Mutating a minibinder against an MftR C-terminal domain-containing protein

Target, an MftR C-terminal domain-containing protein from Mycobacteriaceae: MDSTFRFLGADAAELLDEFLGRRHPDLRERVRRSGTVPASDAELIMVALSEELTNNLDEDWEPAGYGRTVSAVMAAFNRTRIAEWP

Starting binder, 73 residues: SLAEFEGMSKEEIIEELLRRRMRGEIPAEELKALLSSLKEEEGLSEEELESLAKEIAKEVIKEYFEEEAAANN

A model of the two together, with the target as the first chain:
């Protein structure tokens, strides 16, 4: 896996790569080819992850099942995005 | 109660309630009760409330994670 997502740790990077393959296959290919995640693409990723988390909340508005995974990926991705990207 | 939100639109009320929930400032049962009261006061169907709350939740969730990341840097 030649993913720019290696900064997320192996598990988070694999999950984000799989998620993008389902939701944004053209974006996944663009990132794989270029090795970078421009700010506009990072925003698209955050919007898509937010939609996925919203659809995986339990009746108490808490992450449940896959939603816990999405929440962890969002936190890791966004920490790196804020710290390293404008 | 909804009285503390007097003068706010239903969108503003939902946004604030979801923010409080994400921050752990209110329990789930209070959120549900307040949303149910808002639904009745605004004359919304359950589908309309759910659609509106989900749309607002997307932005609240995104904002929450961005704020957490900034606070930890």
């Amino acid at each position: 896996m030649d993913s720019t997502f290696r900064f997320l740790g192996a598990d988070a990077a694999e999950l984000l790569d799989e998620f993008l393959g389902r939701r944004h296959p053209d974006l996944r290919e663009r990132v794989r080819r270029s090795g970078t995640v421009p700010a506009s693409d990072a925003e698209l990723i955050m919007v898509a992850l937010s939609e996925e988390l919203t659809n995986n909340l339990d009746e108490d508005w808490e992450p449940a099942g896959y939603g816990r995974t999405v929440s962890a990926v969002m936190a890791a991705f966004n920490r790196t995005r804020i710290a390293e990207w404008p | 109660s909804l009285a503390e939100f007097e003068g706010m639109s239903k969108e503003e009320i939902i946004e604030e309630l979801l923010r409080r929930r994400m921050r752990g400032e209110i329990p789930a049962e209070e959120l549900k009760a307040l949303l149910s009261s808002l639904k009745e006061e605004e004359g919304l169907s359950e589908e309309e409330l759910e659609s509106l709350a989900k749309e607002i939740a997307k932005e609240v969730i995104k904002e929450y994670f961005e704020e957490e990341a900034a606070a930890n840097n």

The target site comprises two helical stretches, Glu43 to Asn55 and Ser71 to Ile82, and an intervening loop that presents Trp61 between the acidic Asp60 and Glu62. The binder's first two helices meet this loop, while its third lies along the target helices. All structures and binding effects described here come from computation, not from experiment.

1. The double mutant A28K, N73M is predicted to bind worse than the starting design, which remains the running best. Binder Ala28, in helix 2, originally rests against target Asp60, and the terminal Asn73 against target Ala83. The mutant cannot be placed reliably, so its contacts offer no explanation.

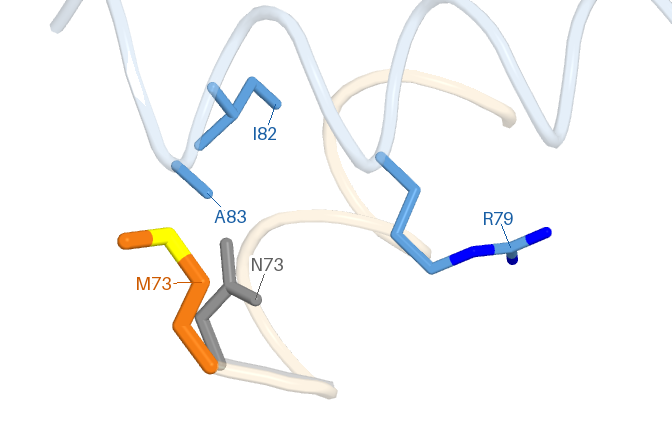
Binder N73M near target Arg79, Ile82 and Ala83, with the old side chain gray, the new one orange and target residues blue. Here and below, any dashes link polar atoms that lie close in one sampled model; some don't hold up in repeat predictions, and the text doesn't count them.

2. K58I raises predicted affinity and is carried forward. Binder Lys58, in helix 3, forms a salt bridge with target Glu51. Isoleucine gives that up but packs against target Glu51 and Thr54, keeping the backbone hydrogen bond to target Ser50. Branched, nonpolar packing appears to be worth more here than the charge pair.

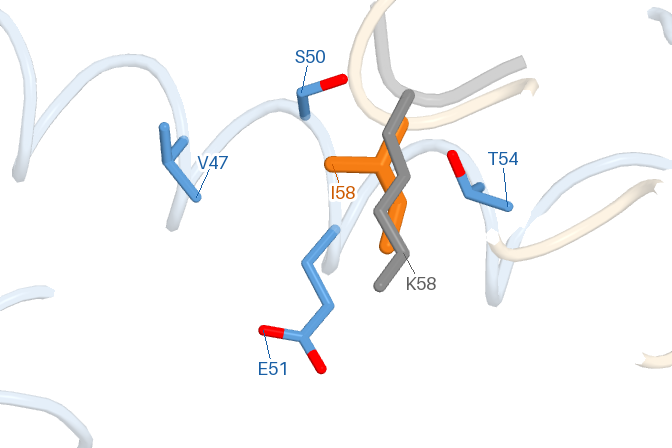
Binder K58I with target Val47, Ser50, Glu51 and Thr54.

3. R21Y with K62R is predicted to be strongly deleterious. Binder Arg21 bonds to the backbone of target Asp60 and pairs with target Glu62, while binder Lys62 pairs with target Glu43. Tyrosine cannot supply arginine's charge, a plausible cost, but the mutant's pose is uncertain and neither mutation is isolated.

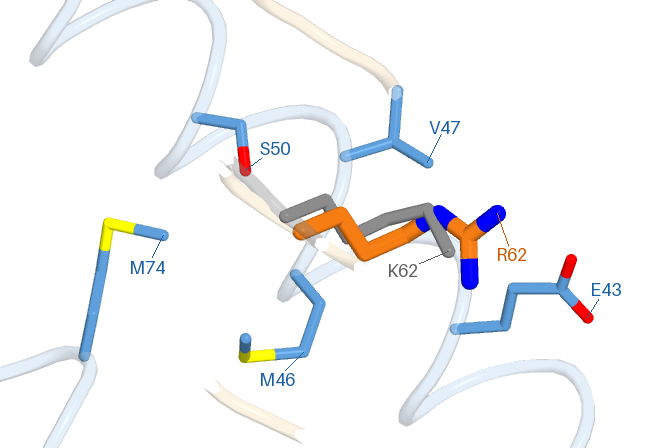
Binder K62R with target Glu43, Met46, Val47 and Ser50.

4. With E66R, predicted affinity is lower. Binder Glu66, in helix 3, lies near the like charge of target Glu43 but forms a salt bridge with target Arg81. Arginine only grazes target Asn78, which in this background may be too little to repay the lost bridge.

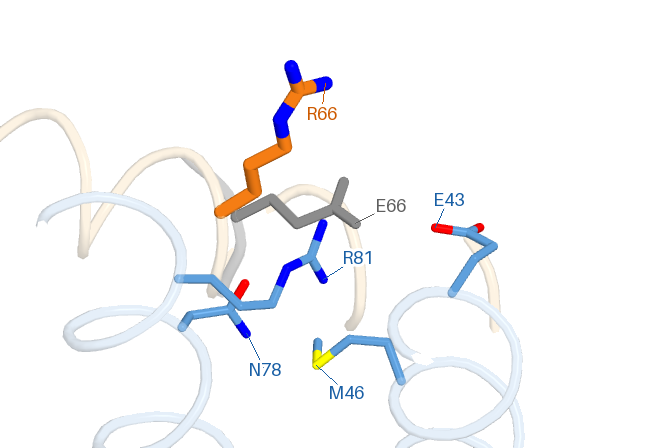
Binder E66R with target Glu43, Met46, Asn78 and Arg81.

5. The L18Q, A69T mutant is predicted to bind much worse. In the running best, binder Leu18 lies against target Trp61, and binder Ala69 against target Asn78, Arg79 and Ile82. Added polarity at the first spot or crowding at the second could be responsible, but no dependable pose emerges to distinguish them.

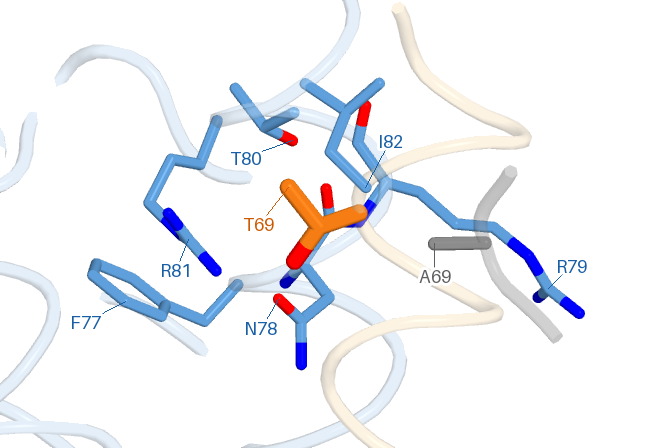
Binder A69T, laid onto the earlier design's pose, with target Asn78, Arg79 and Ile82.

6. Combining K54T and E66H makes predicted affinity much lower. The mutations remove the long binder lysine that reaches target Thr54 and the binder glutamate that pairs with target Arg81. What the replacements touch is unclear, since the complex is not modelled with confidence.

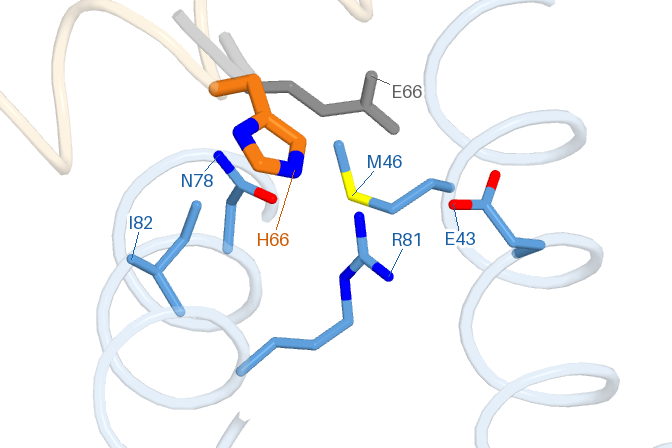
Binder E66H with target Glu43, Asn78 and Arg81.

7. R21A plus F65W is predicted to bind far worse. Alanine cannot reproduce the side-chain bonds from binder Arg21 to the acidic loop. Tryptophan may be too large where binder Phe65 fits among target Leu53, Ser71, Met74 and Ala75. Without a trustworthy pose, both explanations remain conjecture.

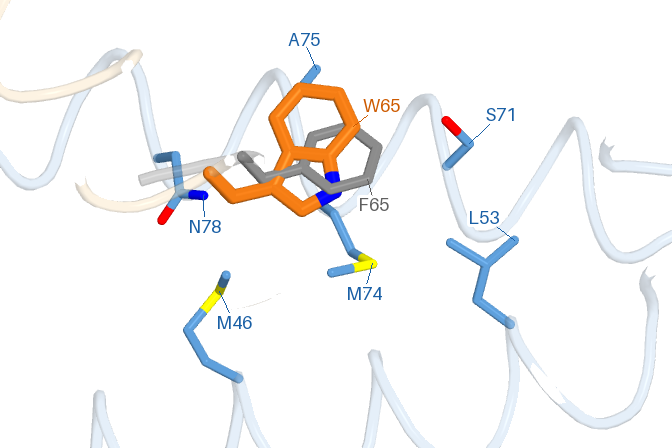
Binder F65W with target Leu53, Ser71, Met74 and Ala75.

8. K54R with I61V is predicted to be about neutral, leaving the running best unchanged. Binder position 54 trades packing on target Thr54 for a hydrogen bond to target Asn55. Binder position 61 keeps target Ser50 and Met74 but exchanges Thr54 for Leu53. The two effects could each be small, or could cancel.

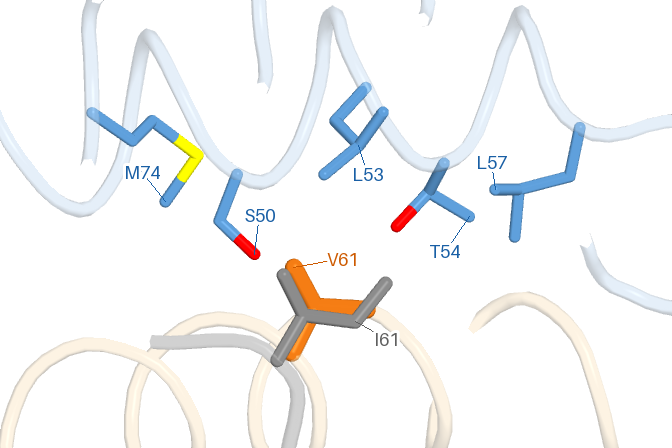
Binder I61V with target Ser50, Leu53, Thr54 and Met74.

9. M22F and F65Y together are predicted to be beneficial, and both join the running best. Binder Tyr65 retains the packing of phenylalanine and adds a hydrogen bond to target Ser71, as its hydroxyl allows. In helix 1, binder Phe22 brushes target Leu57 and Trp61, where methionine has no steady contact. The hydrogen bond is an appealing explanation, but the gain belongs to the pair.

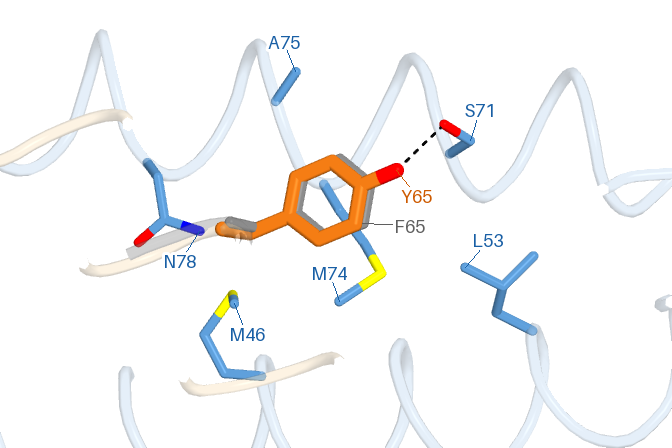
Binder F65Y with target Leu53, Ser71, Met74 and Ala75.

10. E66R, tried on this newer background, is predicted to be roughly neutral and is not kept. Here binder Glu66 sits near target Glu43 without showing its salt bridge, and arginine sits near target Arg81. One like-charge repulsion seems to replace another.

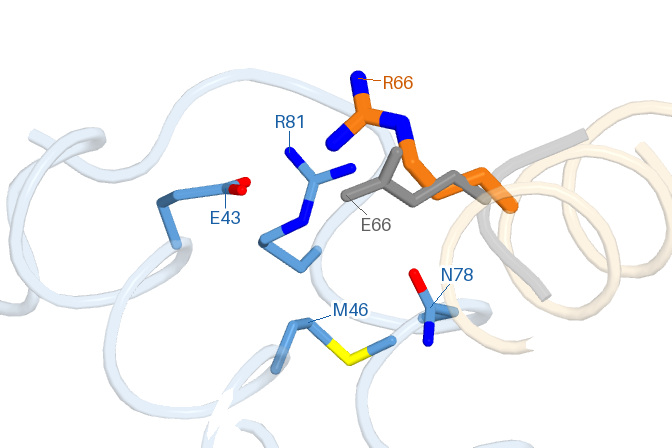
Binder E66R with target Glu43, Met46, Asn78 and Arg81.

11. Predicted affinity is higher for L31F with A70I, which becomes the running best. Binder Phe31, in helix 2, packs on target Trp61 as leucine does, but offers an aromatic ring. Binder Ile70 rests against target Ile82, which alanine hardly reaches. Either larger side chain, or both, may bury more nonpolar surface.

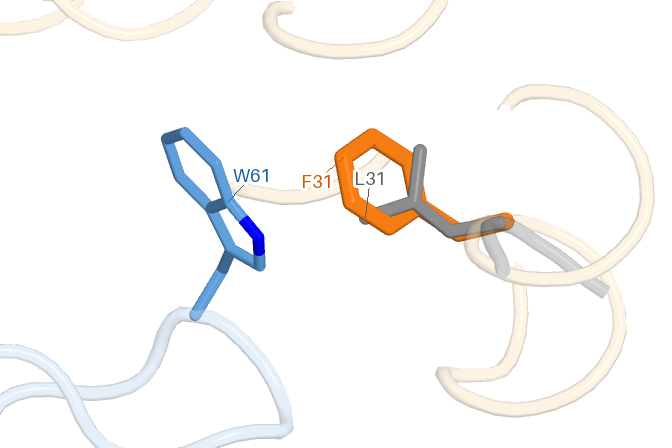
Binder L31F with target Trp61.

12. The E63R, E66R mutant is predicted to bind better, and both mutations are kept. Binder position 63 has no steady target contact before or after. Binder position 66 loses a salt bridge to target Arg81, escapes target Glu43, and lightly touches target Asn78 and Trp85. These contacts hardly explain the gain. A more positive helix may suit the acidic site, although E66R alone brings no predicted benefit in earlier backgrounds.

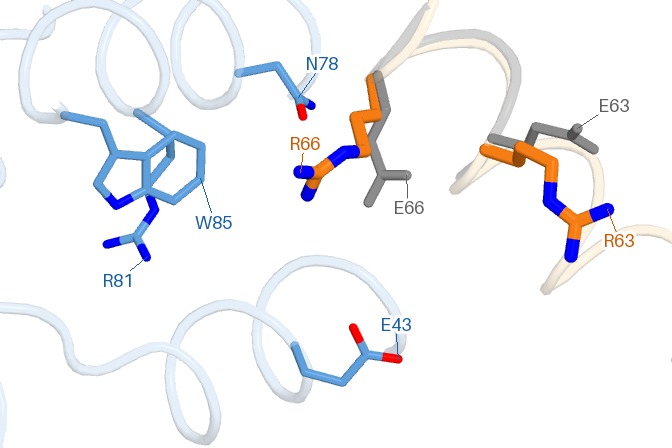
Binder E66R and E63R with target Glu43, Asn78, Arg81 and Trp85.

13. F31W is predicted to be deleterious, so phenylalanine stays. Binder Trp31 reaches target Asp60 as well as Trp61, while the distant binder Ala69 loses contact with target Arg79. The larger ring may shift how the binder sits. Touching more of the target does not guarantee a better design.

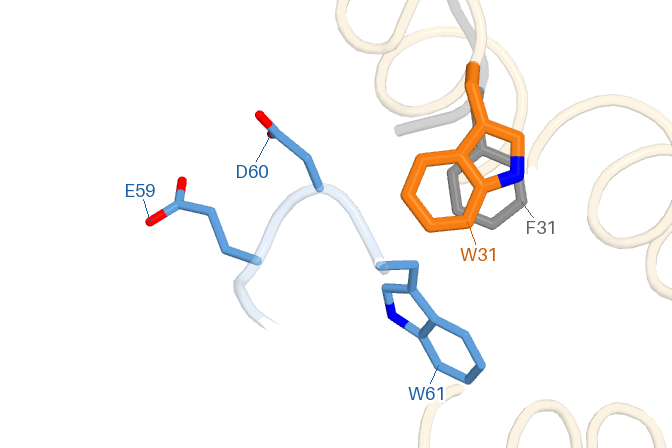
Binder F31W with target Glu59, Asp60 and Trp61.

14. I58R with R66Y gives much lower predicted affinity. Binder Arg58 keeps isoleucine's contact with target Glu51 and adds Thr54, but forms no salt bridge. Binder Tyr66 lies on target Ile82, whereas arginine skims Asn78 and Trp85. An unpaired charge at position 58 would be a plausible cost, though its share cannot be separated from the tyrosine's.

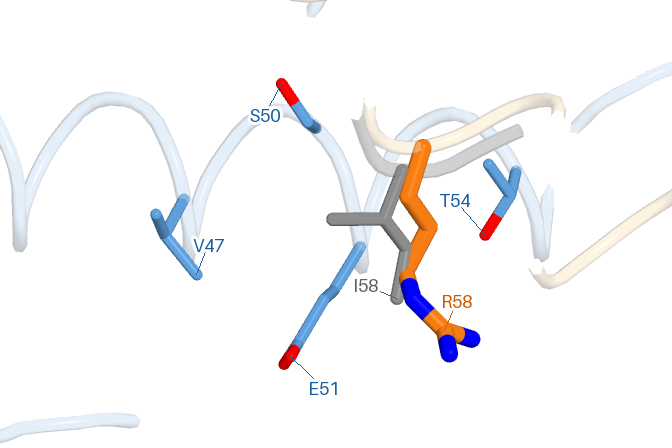
Binder I58R with target Val47, Ser50, Glu51 and Thr54.

15. The K54E mutant is predicted to bind worse. Binder Lys54 packs against target Thr54, whereas the shorter glutamate makes only glancing contact with target Thr54 and Trp61. Reduced packing and a negative charge facing an acidic site may both contribute.

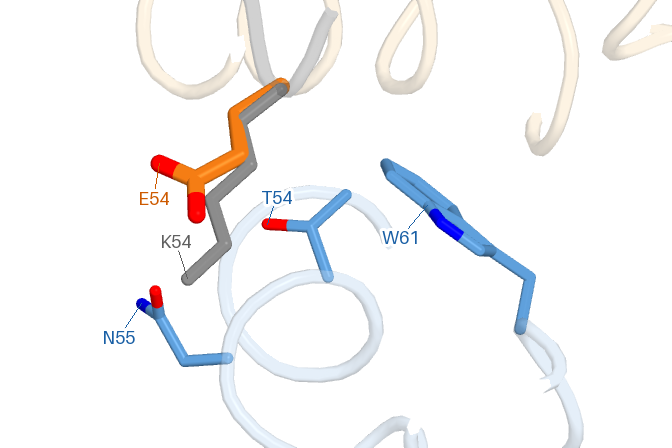
Binder K54E with target Thr54, Asn55 and Trp61.

16. A28K together with K32Y is predicted to be strongly deleterious. The salt bridge to target Asp60 passes from binder Lys32 to Lys28, replacing alanine's packing, and binder Tyr32 hydrogen-bonds to target Trp61 and the backbone of target Glu59. Meanwhile, binder Ala53 and Lys54 lose their packing on target Trp61 and Thr54, respectively, as other contacts form. The new bonds look favorable, so the contacts do not readily explain so large a drop.

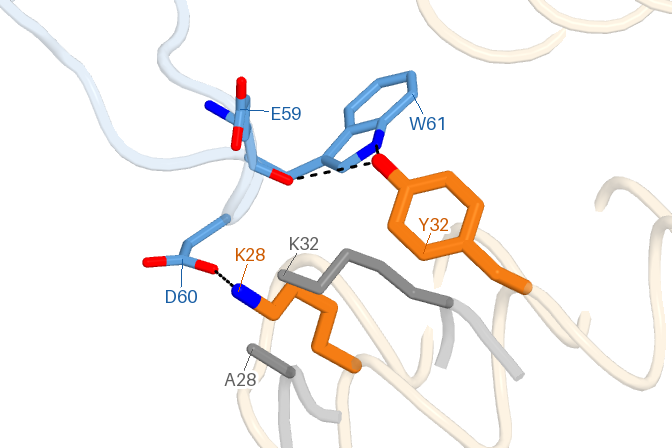
Binder K32Y and A28K with target Glu59, Asp60 and Trp61.

17. I61V on its own lowers predicted affinity. Binder Val61 touches target Ser50, Leu53 and Met74 just as isoleucine does, but with one carbon fewer it probably fills the space less well. Binder Lys54 also loses its contact with target Thr54. The neutral result of mutant 8 may reflect its accompanying K54R or its different background.

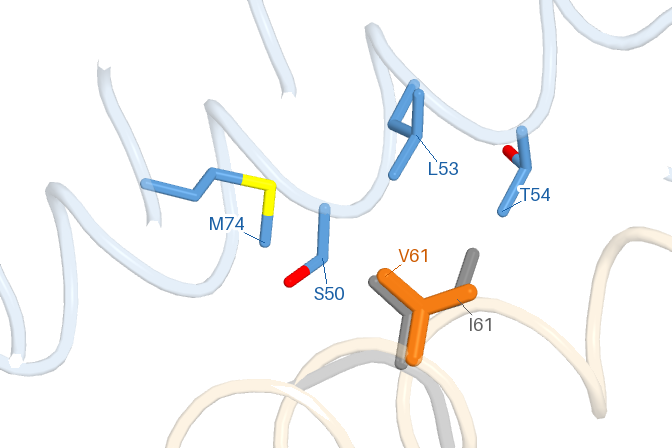
Binder I61V with target Ser50, Leu53, Thr54 and Met74.

The overall best is mutant 12, which carries M22F, L31F, K58I, E63R, F65Y, E66R and A70I. It is predicted to bind far better than the starting design, and its interface is modelled with confidence.

Final binder: SLAEFEGMSKEEIIEELLRRRFRGEIPAEEFKALLSSLKEEEGLSEEELESLAKEIAIEVIKRYYREEAIANN

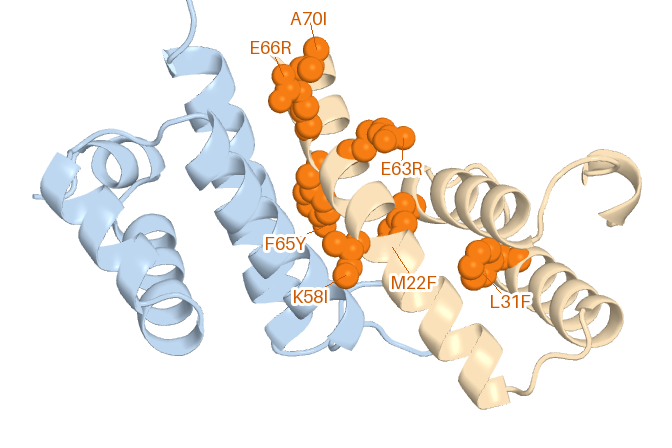
The whole final complex, with the target pale blue, the binder pale orange and side chains that differ from the start as orange spheres.

Along the target helices, the predictions favor well-fitted, largely nonpolar side chains on binder helix 3. Ile58 lies against target Glu51, and Ile61 against target Ser50, Leu53 and Met74, and each choice is supported by a single mutation. Paired mutations support binder Tyr65, which combines ring packing with a hydrogen bond to target Ser71, and binder Ile70 against target Ile82. The best design also keeps the small Ala69 against target Asn78 and Arg79.

At the target loop, the favored design surrounds Trp61 with binder Leu18, Phe31 and Ala53, and keeps binder Ala28 beside target Asp60. Positive side chains meet the target's acids: binder Arg21, Lys32 and Lys62 pair with target Glu62, Asp60 and Glu43, respectively. Arginines at binder positions 63 and 66 are favored together, despite little direct contact.

The predictions argue against tryptophan at binder position 31, glutamate at 54 and valine alone at 61. Replacing binder Leu18, Arg21, Ala28, Lys32, Lys62 or Ala69 also looks risky, as does arginine at 58 or tryptophan at 65, although that evidence comes only from double mutants.